# A nanobody against Helicobacter PurS

A helix lying beside a β-strand poses two chemical problems for a binder. Nonpolar side chains on the helix call for a complementary shape, while the strand's backbone calls for precisely aligned hydrogen bonds. Both occur at this site on PurS, a subunit of phosphoribosylformylglycinamidine synthase from an unclassified Helicobacter. Every structure and every verdict on binding here comes from computation, not from experiment.

Target sequence: MIKVKIEVSTREGILDPEAKAIYTALLHIDDKVASLKKSTVFYIDLDVSCVNEANMKAIALCEELLVNLVIQDYKIEVLS

Starting nanobody: QVQLQESGGGLVQAGGSLRLSCAASGNDGVVLFMGWYRQAPGKERELVASISVVGRTDYADSVKGRFTISRDNAKNTVYLQMNSLKPEDTAVYYCAANTGVTFIYSPRREESYNYWGQGTQVTVSS

Co-folded model of the target and the binder:
Amino acid sequence: MIKVKIEVSTREGILDPEAKAIYTALLHIDDKVASLKKSTVFYIDLDVSCVNEANMKAIALCEELLVNLVIQDYKIEVLS
Amino acid sequence: QVQLQESGGGLVQAGGSLRLSCAASGNDGVVLFMGWYRQAPGKERELVASISVVGRTDYADSVKGRFTISRDNAKNTVYLQMNSLKPEDTAVYYCAANTGVTFIYSPRREESYNYWGQGTQVTVSS
Repeated sequence: MIKVKIEVSTREGILDPEAKAIYTALLHIDDKVASLKKSTVFYIDLDVSCVNEANMKAIALCEELLVNLVIQDYKIEVLS
Repeated sequence: QVQLQESGGGLVQAGGSLRLSCAASGNDGVVLFMGWYRQAPGKERELVASISVVGRTDYADSVKGRFTISRDNAKNTVYLQMNSLKPEDTAVYYCAANTGVTFIYSPRREESYNYWGQGTQVTVSS
């Protein structure tokens, strides 16, 4: 069993509408908030025995479902 | 460690074709992404095309429909078929690869690639 961490965030230069809505709401609470960015993190247990297989499966999950590569980026880390 | 060796560059007339190859060799690397970047004199290096280990491809808008990236996993080799070449395609073309050493980033990000070839010159005459 290998655990991976997948962080998904909006690409630099692309508007994240949810983050913008949260930021606008935060300005009503504190007008000194200068910026906001958010990410989604997935922790996934993979039933594999080696890091190479874990990496390949994690990439497939990102590209097939978890990430819209047109507007988002991902970062994968094997946690052991 | 992975070594990248480009080949196939050269001089070609406008409208012509070239096929670039990049062979990855080394001890233990599974090549997760491969890509081609290019740099013309006085310009920043730019992504031309990338291909992931699962076969997803991306292209720069300026080359869509003219260039095709592919890989041969048995040979650990990536290819760039360049058709309908224009003088604006003149550049040094670099092969780049990610083998997942610490983190794996999306293939569109230049920092995703931790190995780089020496470059091969492509010159397109008008």

Numbering runs sequentially along each chain, without an antibody scheme, and residues belong to the binder unless marked as the target's.

At the start, the CDR1 and CDR2 loops meet the helix bearing target N55, M56, I59 and E63. CDR3 follows the strand from target D73 to E77, pairing backbones through I104 and S106. Each mutant is made from, and compared with, the reference, meaning the best design so far.

## V53→L + V54→K + I104→T

Predicted binding is weaker than for the starting design. In the reference, V53 and V54 of CDR2 rest on target M56 and A60, while I104 lies against target N55, I59 and I76. Lysine and threonine bring polarity to largely nonpolar contacts, a possible cost, but the mutant has no reliable pose to show it.

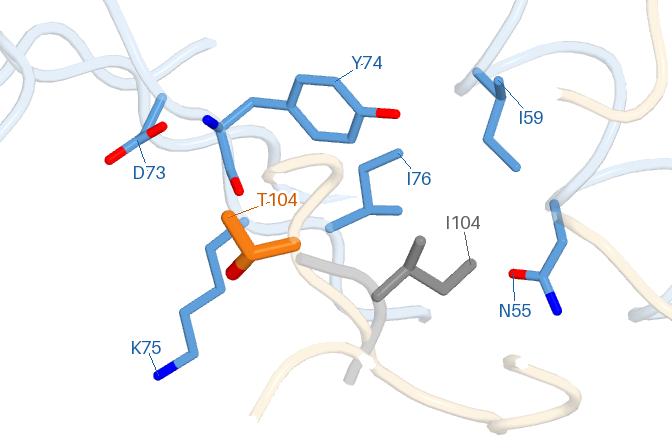
I104→T, overlaid on the reference pose near target I59 and I76, with the old side chain gray, the new one orange and target residues blue. Throughout, dashed lines are the polar contacts of just the one model drawn; only those that persist from model to model count as bonds in the text.

## L32→N + Y105→F + R108→E

This mutant is inferior by the score. Asparagine replaces a CDR1 leucine that covers target N55 and I59, and phenylalanine removes the hydroxyl from the ring beside target K75. Glutamate might relieve the repulsion between R108 and target R11, but the complex is too uncertain to tell.

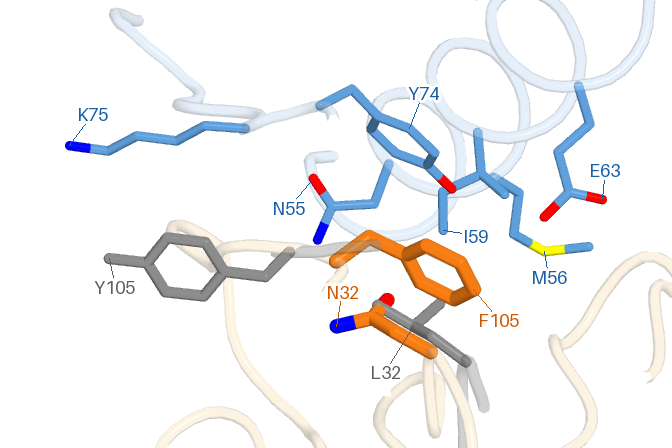
Y105→F and L32→N, with target N55, I59 and K75.

## V53→I + Y105→P

The pair is computed to be unfavorable, and no dependable pose emerges. Isoleucine enlarges the side chain that meets target M56. Proline removes the ring lying on target K75 and constrains the backbone between two strand-pairing residues, which plausibly disturbs their alignment.

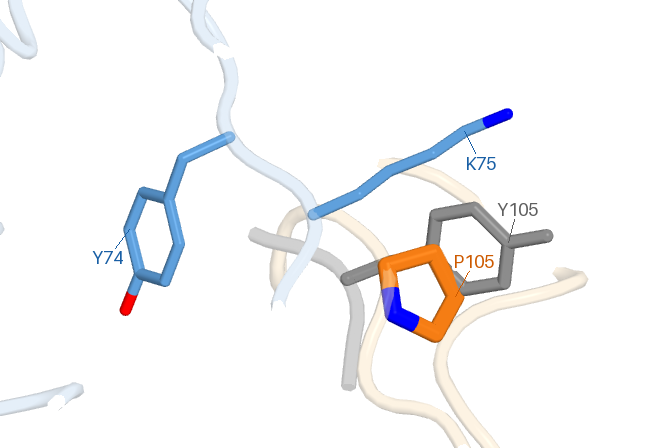
Y105→P beside target Y74 and K75.

## V54→A + T102→L + I104→V

Predicted binding is stronger, and all three mutations enter the reference. V104 gives up contact with target N55 but keeps target I59 and I76, including the backbone bond to the latter. A54 leaves target A60 and only grazes target E63. L102 brushes target I76, as threonine did, and now target E77 too. These modest shifts do not clearly explain the gain.

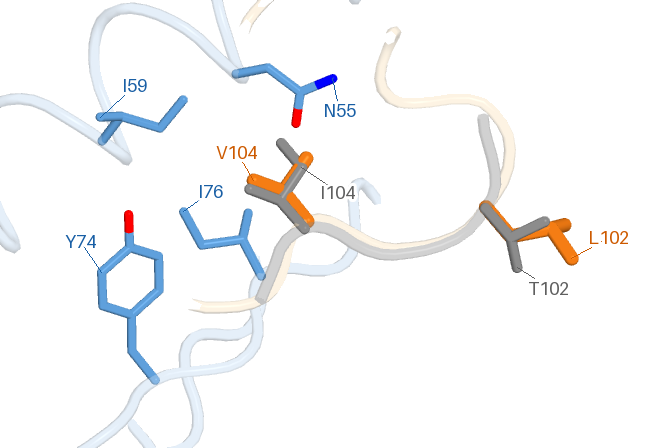
I104→V and T102→L, with target N55, I59 and I76.

## V30→L + L102→H + S106→K

By the score this mutant is far inferior, and its placement is uncertain. V30 in CDR1 had rested on target N52 and M56, whereas L102 only skimmed the strand. S106 had hydrogen-bonded to target D73 and the backbone of target Y74. Lysine complements aspartate in charge, but probably cannot reproduce the short reach of serine's hydroxyl.

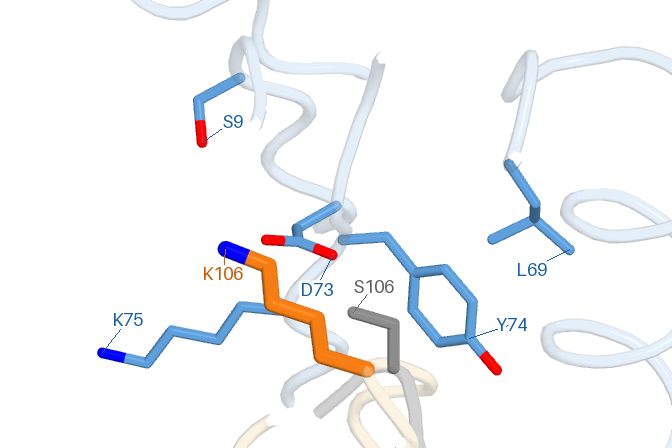
S106→K, overlaid on the reference pose near target D73 and Y74.

## F33→L + R108→E

Predicted binding is much weaker. Leucine replaces the CDR1 ring that covers target I59, and glutamate replaces an arginine pressed against target R11. Charge reversal looks attractive here, yet both mutants carrying it lack a credible pose. Its own effect cannot be separated from those of the accompanying mutations.

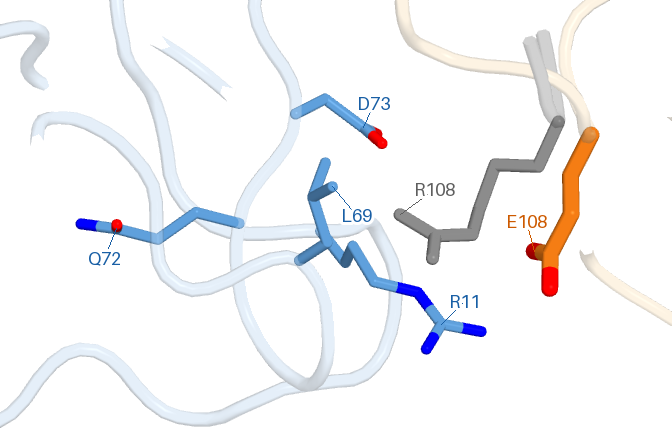
R108→E, overlaid on the reference pose near target R11 and D73.

## G29→K + Y105→N + P107→A

The combination is computed to be strongly unfavorable. G29 in CDR1 had only brushed target N52, but Y105 and P107 had lain against target K75 and Y74. Removing both rings could cost CDR3 contact surface and rigidity, although no trustworthy pose is available to confirm this.

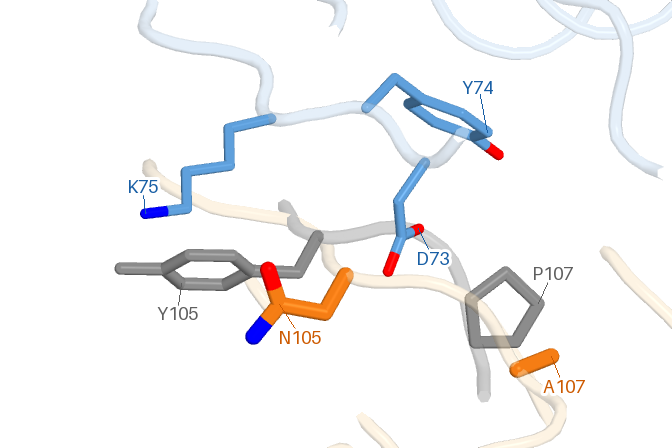
Y105→N and P107→A, with target D73, Y74 and K75.

## V101→G + F103→I

This mutant is far superior by the score and becomes the reference. V101 had no steady contact, whereas G101 hydrogen-bonds through its backbone to target N55. I103 keeps the contact with target K75 and relinquishes target E77. Between them, L102 now packs against target V78 and pairs with its backbone, while V104 loses its packing on target I59 and I76.

The longer strand pairing appears to outweigh that loss. Glycine's conformational freedom may permit the rearrangement, though the isoleucine could also contribute.

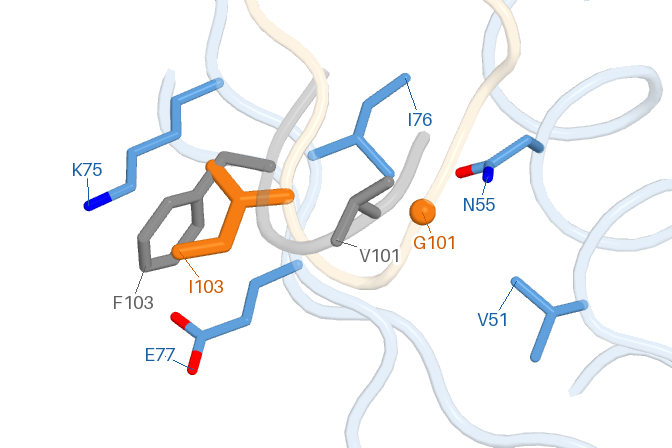
F103→I and V101→G, with target N55, K75 and E77.

## G101→R + Y105→F

Predicted binding falls steeply. R101 retains the backbone bond to target N55, and F105 still lies on target K75, so the contacts do not explain the result. Arginine may strain a conformation suited to glycine, or the tyrosine hydroxyl may matter indirectly.

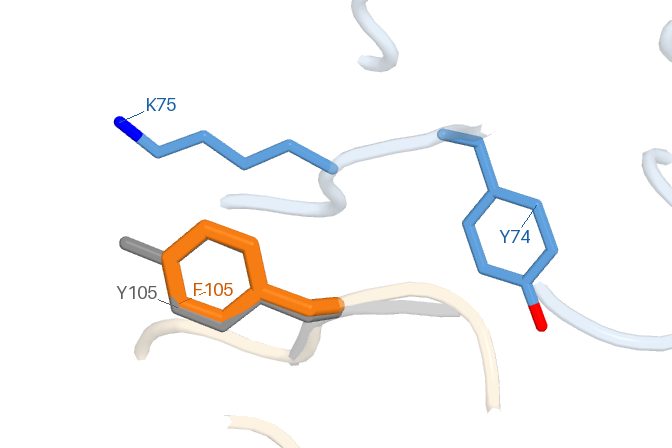
Y105→F beside target Y74 and K75.

## F33→L + A54→Y + G101→Y

The mutant is inferior by the score. Y54 replaces a glancing contact with broad coverage of target M56, I59 and A60, plus a hydrogen bond to the backbone of target M56. However, V53 loses that methionine, and L33 leaves target I59, only grazing target Y74. Y101 keeps the bond to target N55. The bulky new contact seems not to repay what is lost elsewhere.

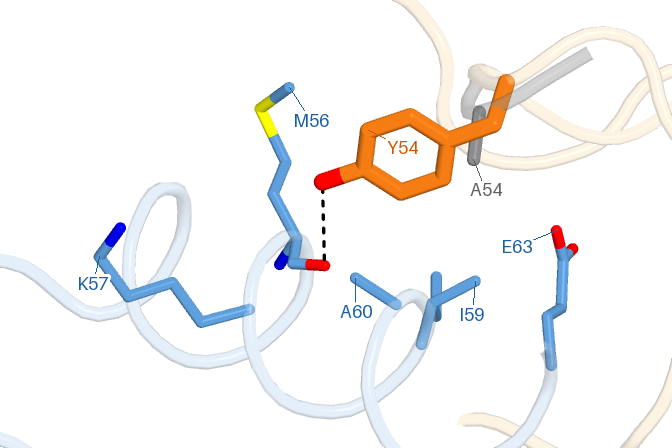
A54→Y, with target M56, I59 and A60.

## L32→S + S52→Y + Y105→L

These mutations are computed to be unfavorable. S32 retains only faint contacts with the helix where leucine had packed. Y52 in CDR2 exchanges serine's hydrogen bond to target E63 for packing against it and target L69, while L105 still meets target K75.

V53 gains target I59, and the backbones of V53 and A54 bond to target E63. Against this, R56 loses target E63, S106 loses a bond to target Y74, and R109 leaves target D73. Resettling on the helix may come at the strand's expense.

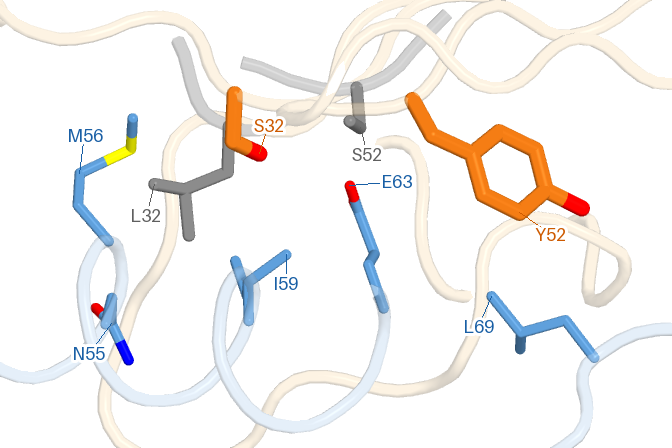
L32→S and S52→Y, with target I59, E63 and L69.

## L32→H + F33→S + S106→Y

Predicted binding is far weaker, with no well-defined complex. Both CDR1 side chains covering target I59 become polar, and a large ring replaces the hydroxyl bonded to target D73. The mutant probably disturbs helix and strand contacts together.

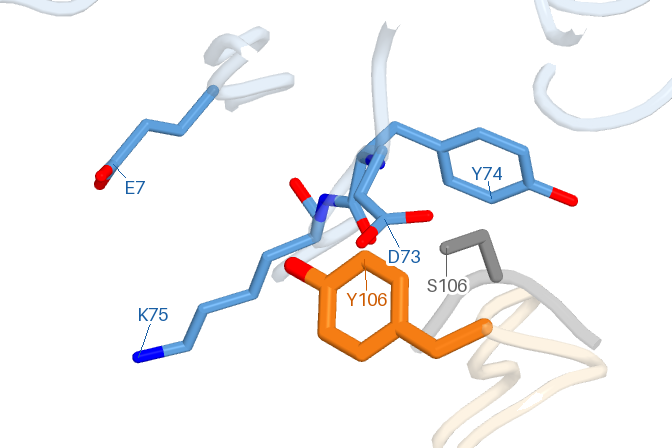
S106→Y, overlaid on the reference pose near target D73 and Y74.

## S52→K + R56→I + S106→W

The score ranks this mutant far below the reference. K52 turns a hydrogen bond with target E63 into a salt bridge and reaches target I59, but I56 loses arginine's contacts with target E63 and L69. W106 spreads onto target R11 and L69 and keeps backbone pairing with target Y74, while forfeiting serine's other hydrogen bonds.

L32 and V104 gain helix contacts, but L32 leaves target I59, V30 leaves target M56, and P107 leaves target Y74. Added bulk appears to displace the existing fit.

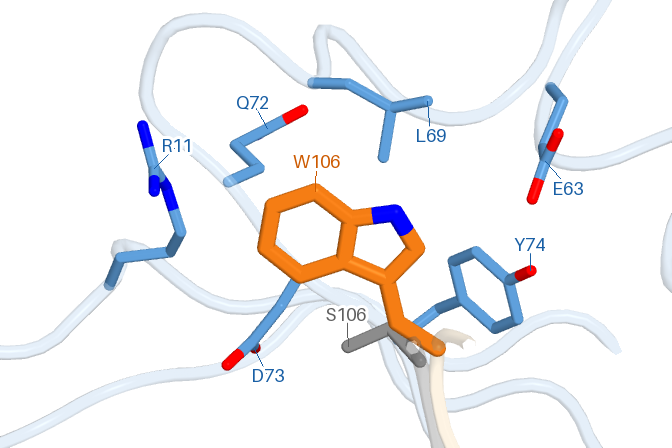
S106→W, with target R11, L69, D73 and Y74.

## V30→L + F33→M + R56→A

This set is computed to be highly unfavorable. L30 and M33 preserve the contacts with target M56 and I59, and V53 also reaches the latter. A56 loses target L69 but stays against target E63, adding a backbone hydrogen bond. So large a decline is not evident from these contacts.

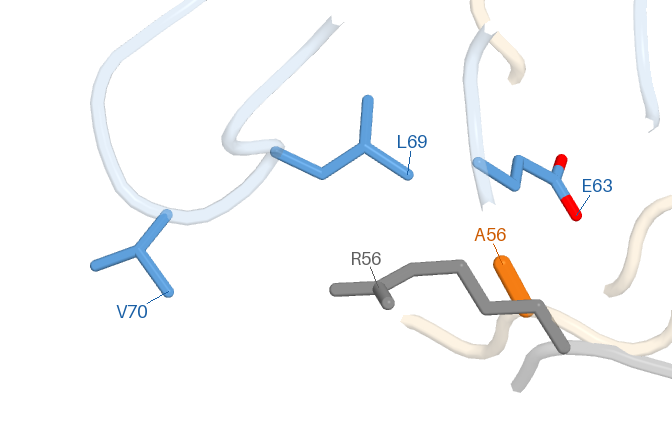
R56→A, with target E63 and L69.

## F33→L + A54→V + Y105→P

Predicted binding weakens greatly, and the pose is unresolved. Valine restores the starting residue at a position that only skims target E63. The other mutations remove rings from target I59 and K75. As before, proline may distort the paired stretch of CDR3.

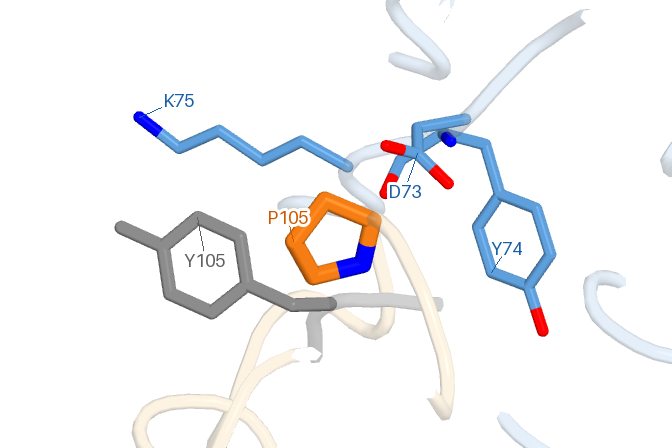
Y105→P, overlaid on the reference pose near target Y74 and K75.

## G29→P + R56→K + G101→K

The mutant is markedly inferior by the score. P29 loses a slight contact with target N52, and neighboring V30 releases target M56. K56 keeps target E63 but not target L69, while K101 preserves the backbone bond to target N55. Replacing two glycines may restrict both loops more than these contacts reveal.

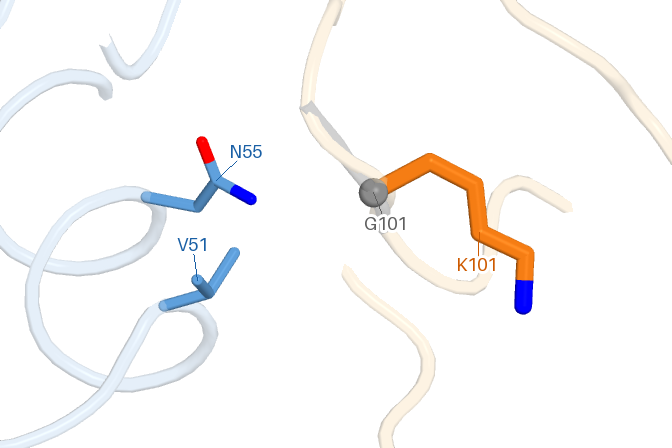
G101→K, with target V51 and N55.

## V30→D + F33→H + L102→N

By the score the outcome is essentially unchanged, and the reference stays. D30 abandons target M56 and only brushes target N52. H33 keeps a ring on target I59, now joined by V53, and hydrogen-bonds to target Y74, while S106 loses one bond to that residue. N102 loses packing on target V78 but retains the pairing, suggesting that the backbone matters more here than the side chain.

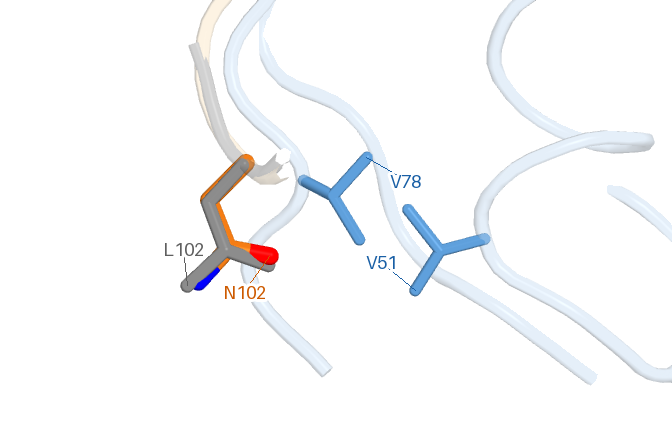
L102→N, with target V51 and V78.

## R56→G + D58→V + G100→A

Predicted binding is stronger, and these mutations are retained. G56 exchanges arginine's packing for a backbone hydrogen bond to target E63. V58 in CDR2 takes over target L69, offering a nonpolar surface where aspartate made no steady contact. A100 turns a faint touch on target N55 into packing against it and target N52. A54 also settles on target A60, and R108 bonds to the backbone of target L69.

The other replacements of R56 all left target L69 uncovered, so V58 may be what makes this one affordable, although no mutant isolates it.

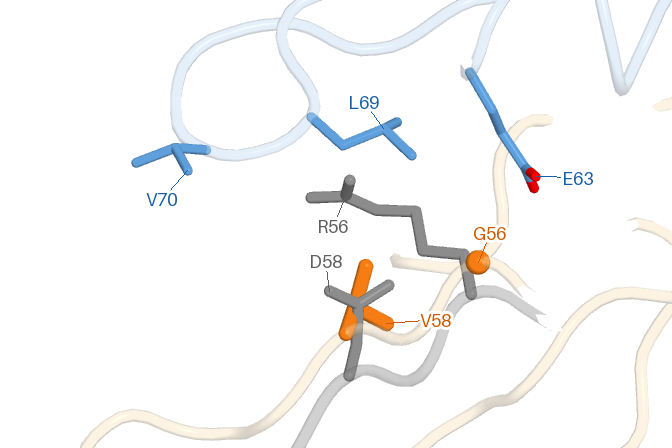
R56→G and D58→V, with target E63 and L69.

## The resulting design

The last reference is the best overall, far superior to the start by the score and with a confidently modelled interface. It carries V54→A + R56→G + D58→V + G100→A + V101→G + T102→L + F103→I + I104→V.

Final sequence: QVQLQESGGGLVQAGGSLRLSCAASGNDGVVLFMGWYRQAPGKERELVASISVAGGTVYADSVKGRFTISRDNAKNTVYLQMNSLKPEDTAVYYCAANTAGLIVYSPRREESYNYWGQGTQVTVSS

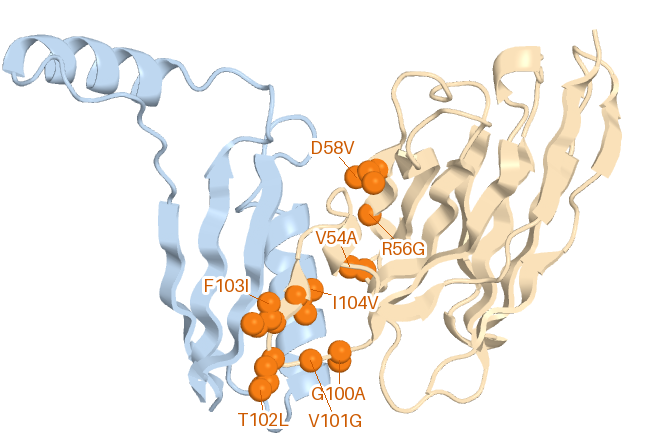
The final complex, with the target pale blue, the binder pale orange and side chains that differ from the start as orange spheres.

## What the target asks of a binder

Along the strand, the predictions favor backbone pairing from positions 102, 104 and 106 to target V78, I76 and Y74. They favor glycine at 101, a small hydroxyl at 106 for target D73, and I103, Y105 and P107 against target K75 and Y74.

On the helix, they favor nonpolar contacts from L32, V53 and A54 to target I59, M56 and A60, a ring at 33, and alanine at 100 beside target N52 and N55. S52 and the G56 backbone supply hydrogen bonds to target E63, while V58 covers target L69. Positions 30 and 102 can accept polar residues, at least alongside H33.

The predictions disfavor mutants with bulk at 52, 101 or 106, polar residues at 32, or any tested replacement of Y105, and give no support to reversing the charge of R108. Because the mutations come in groups, each preference is an inference, but together they favor preserving backbone pairing over adding large side chains.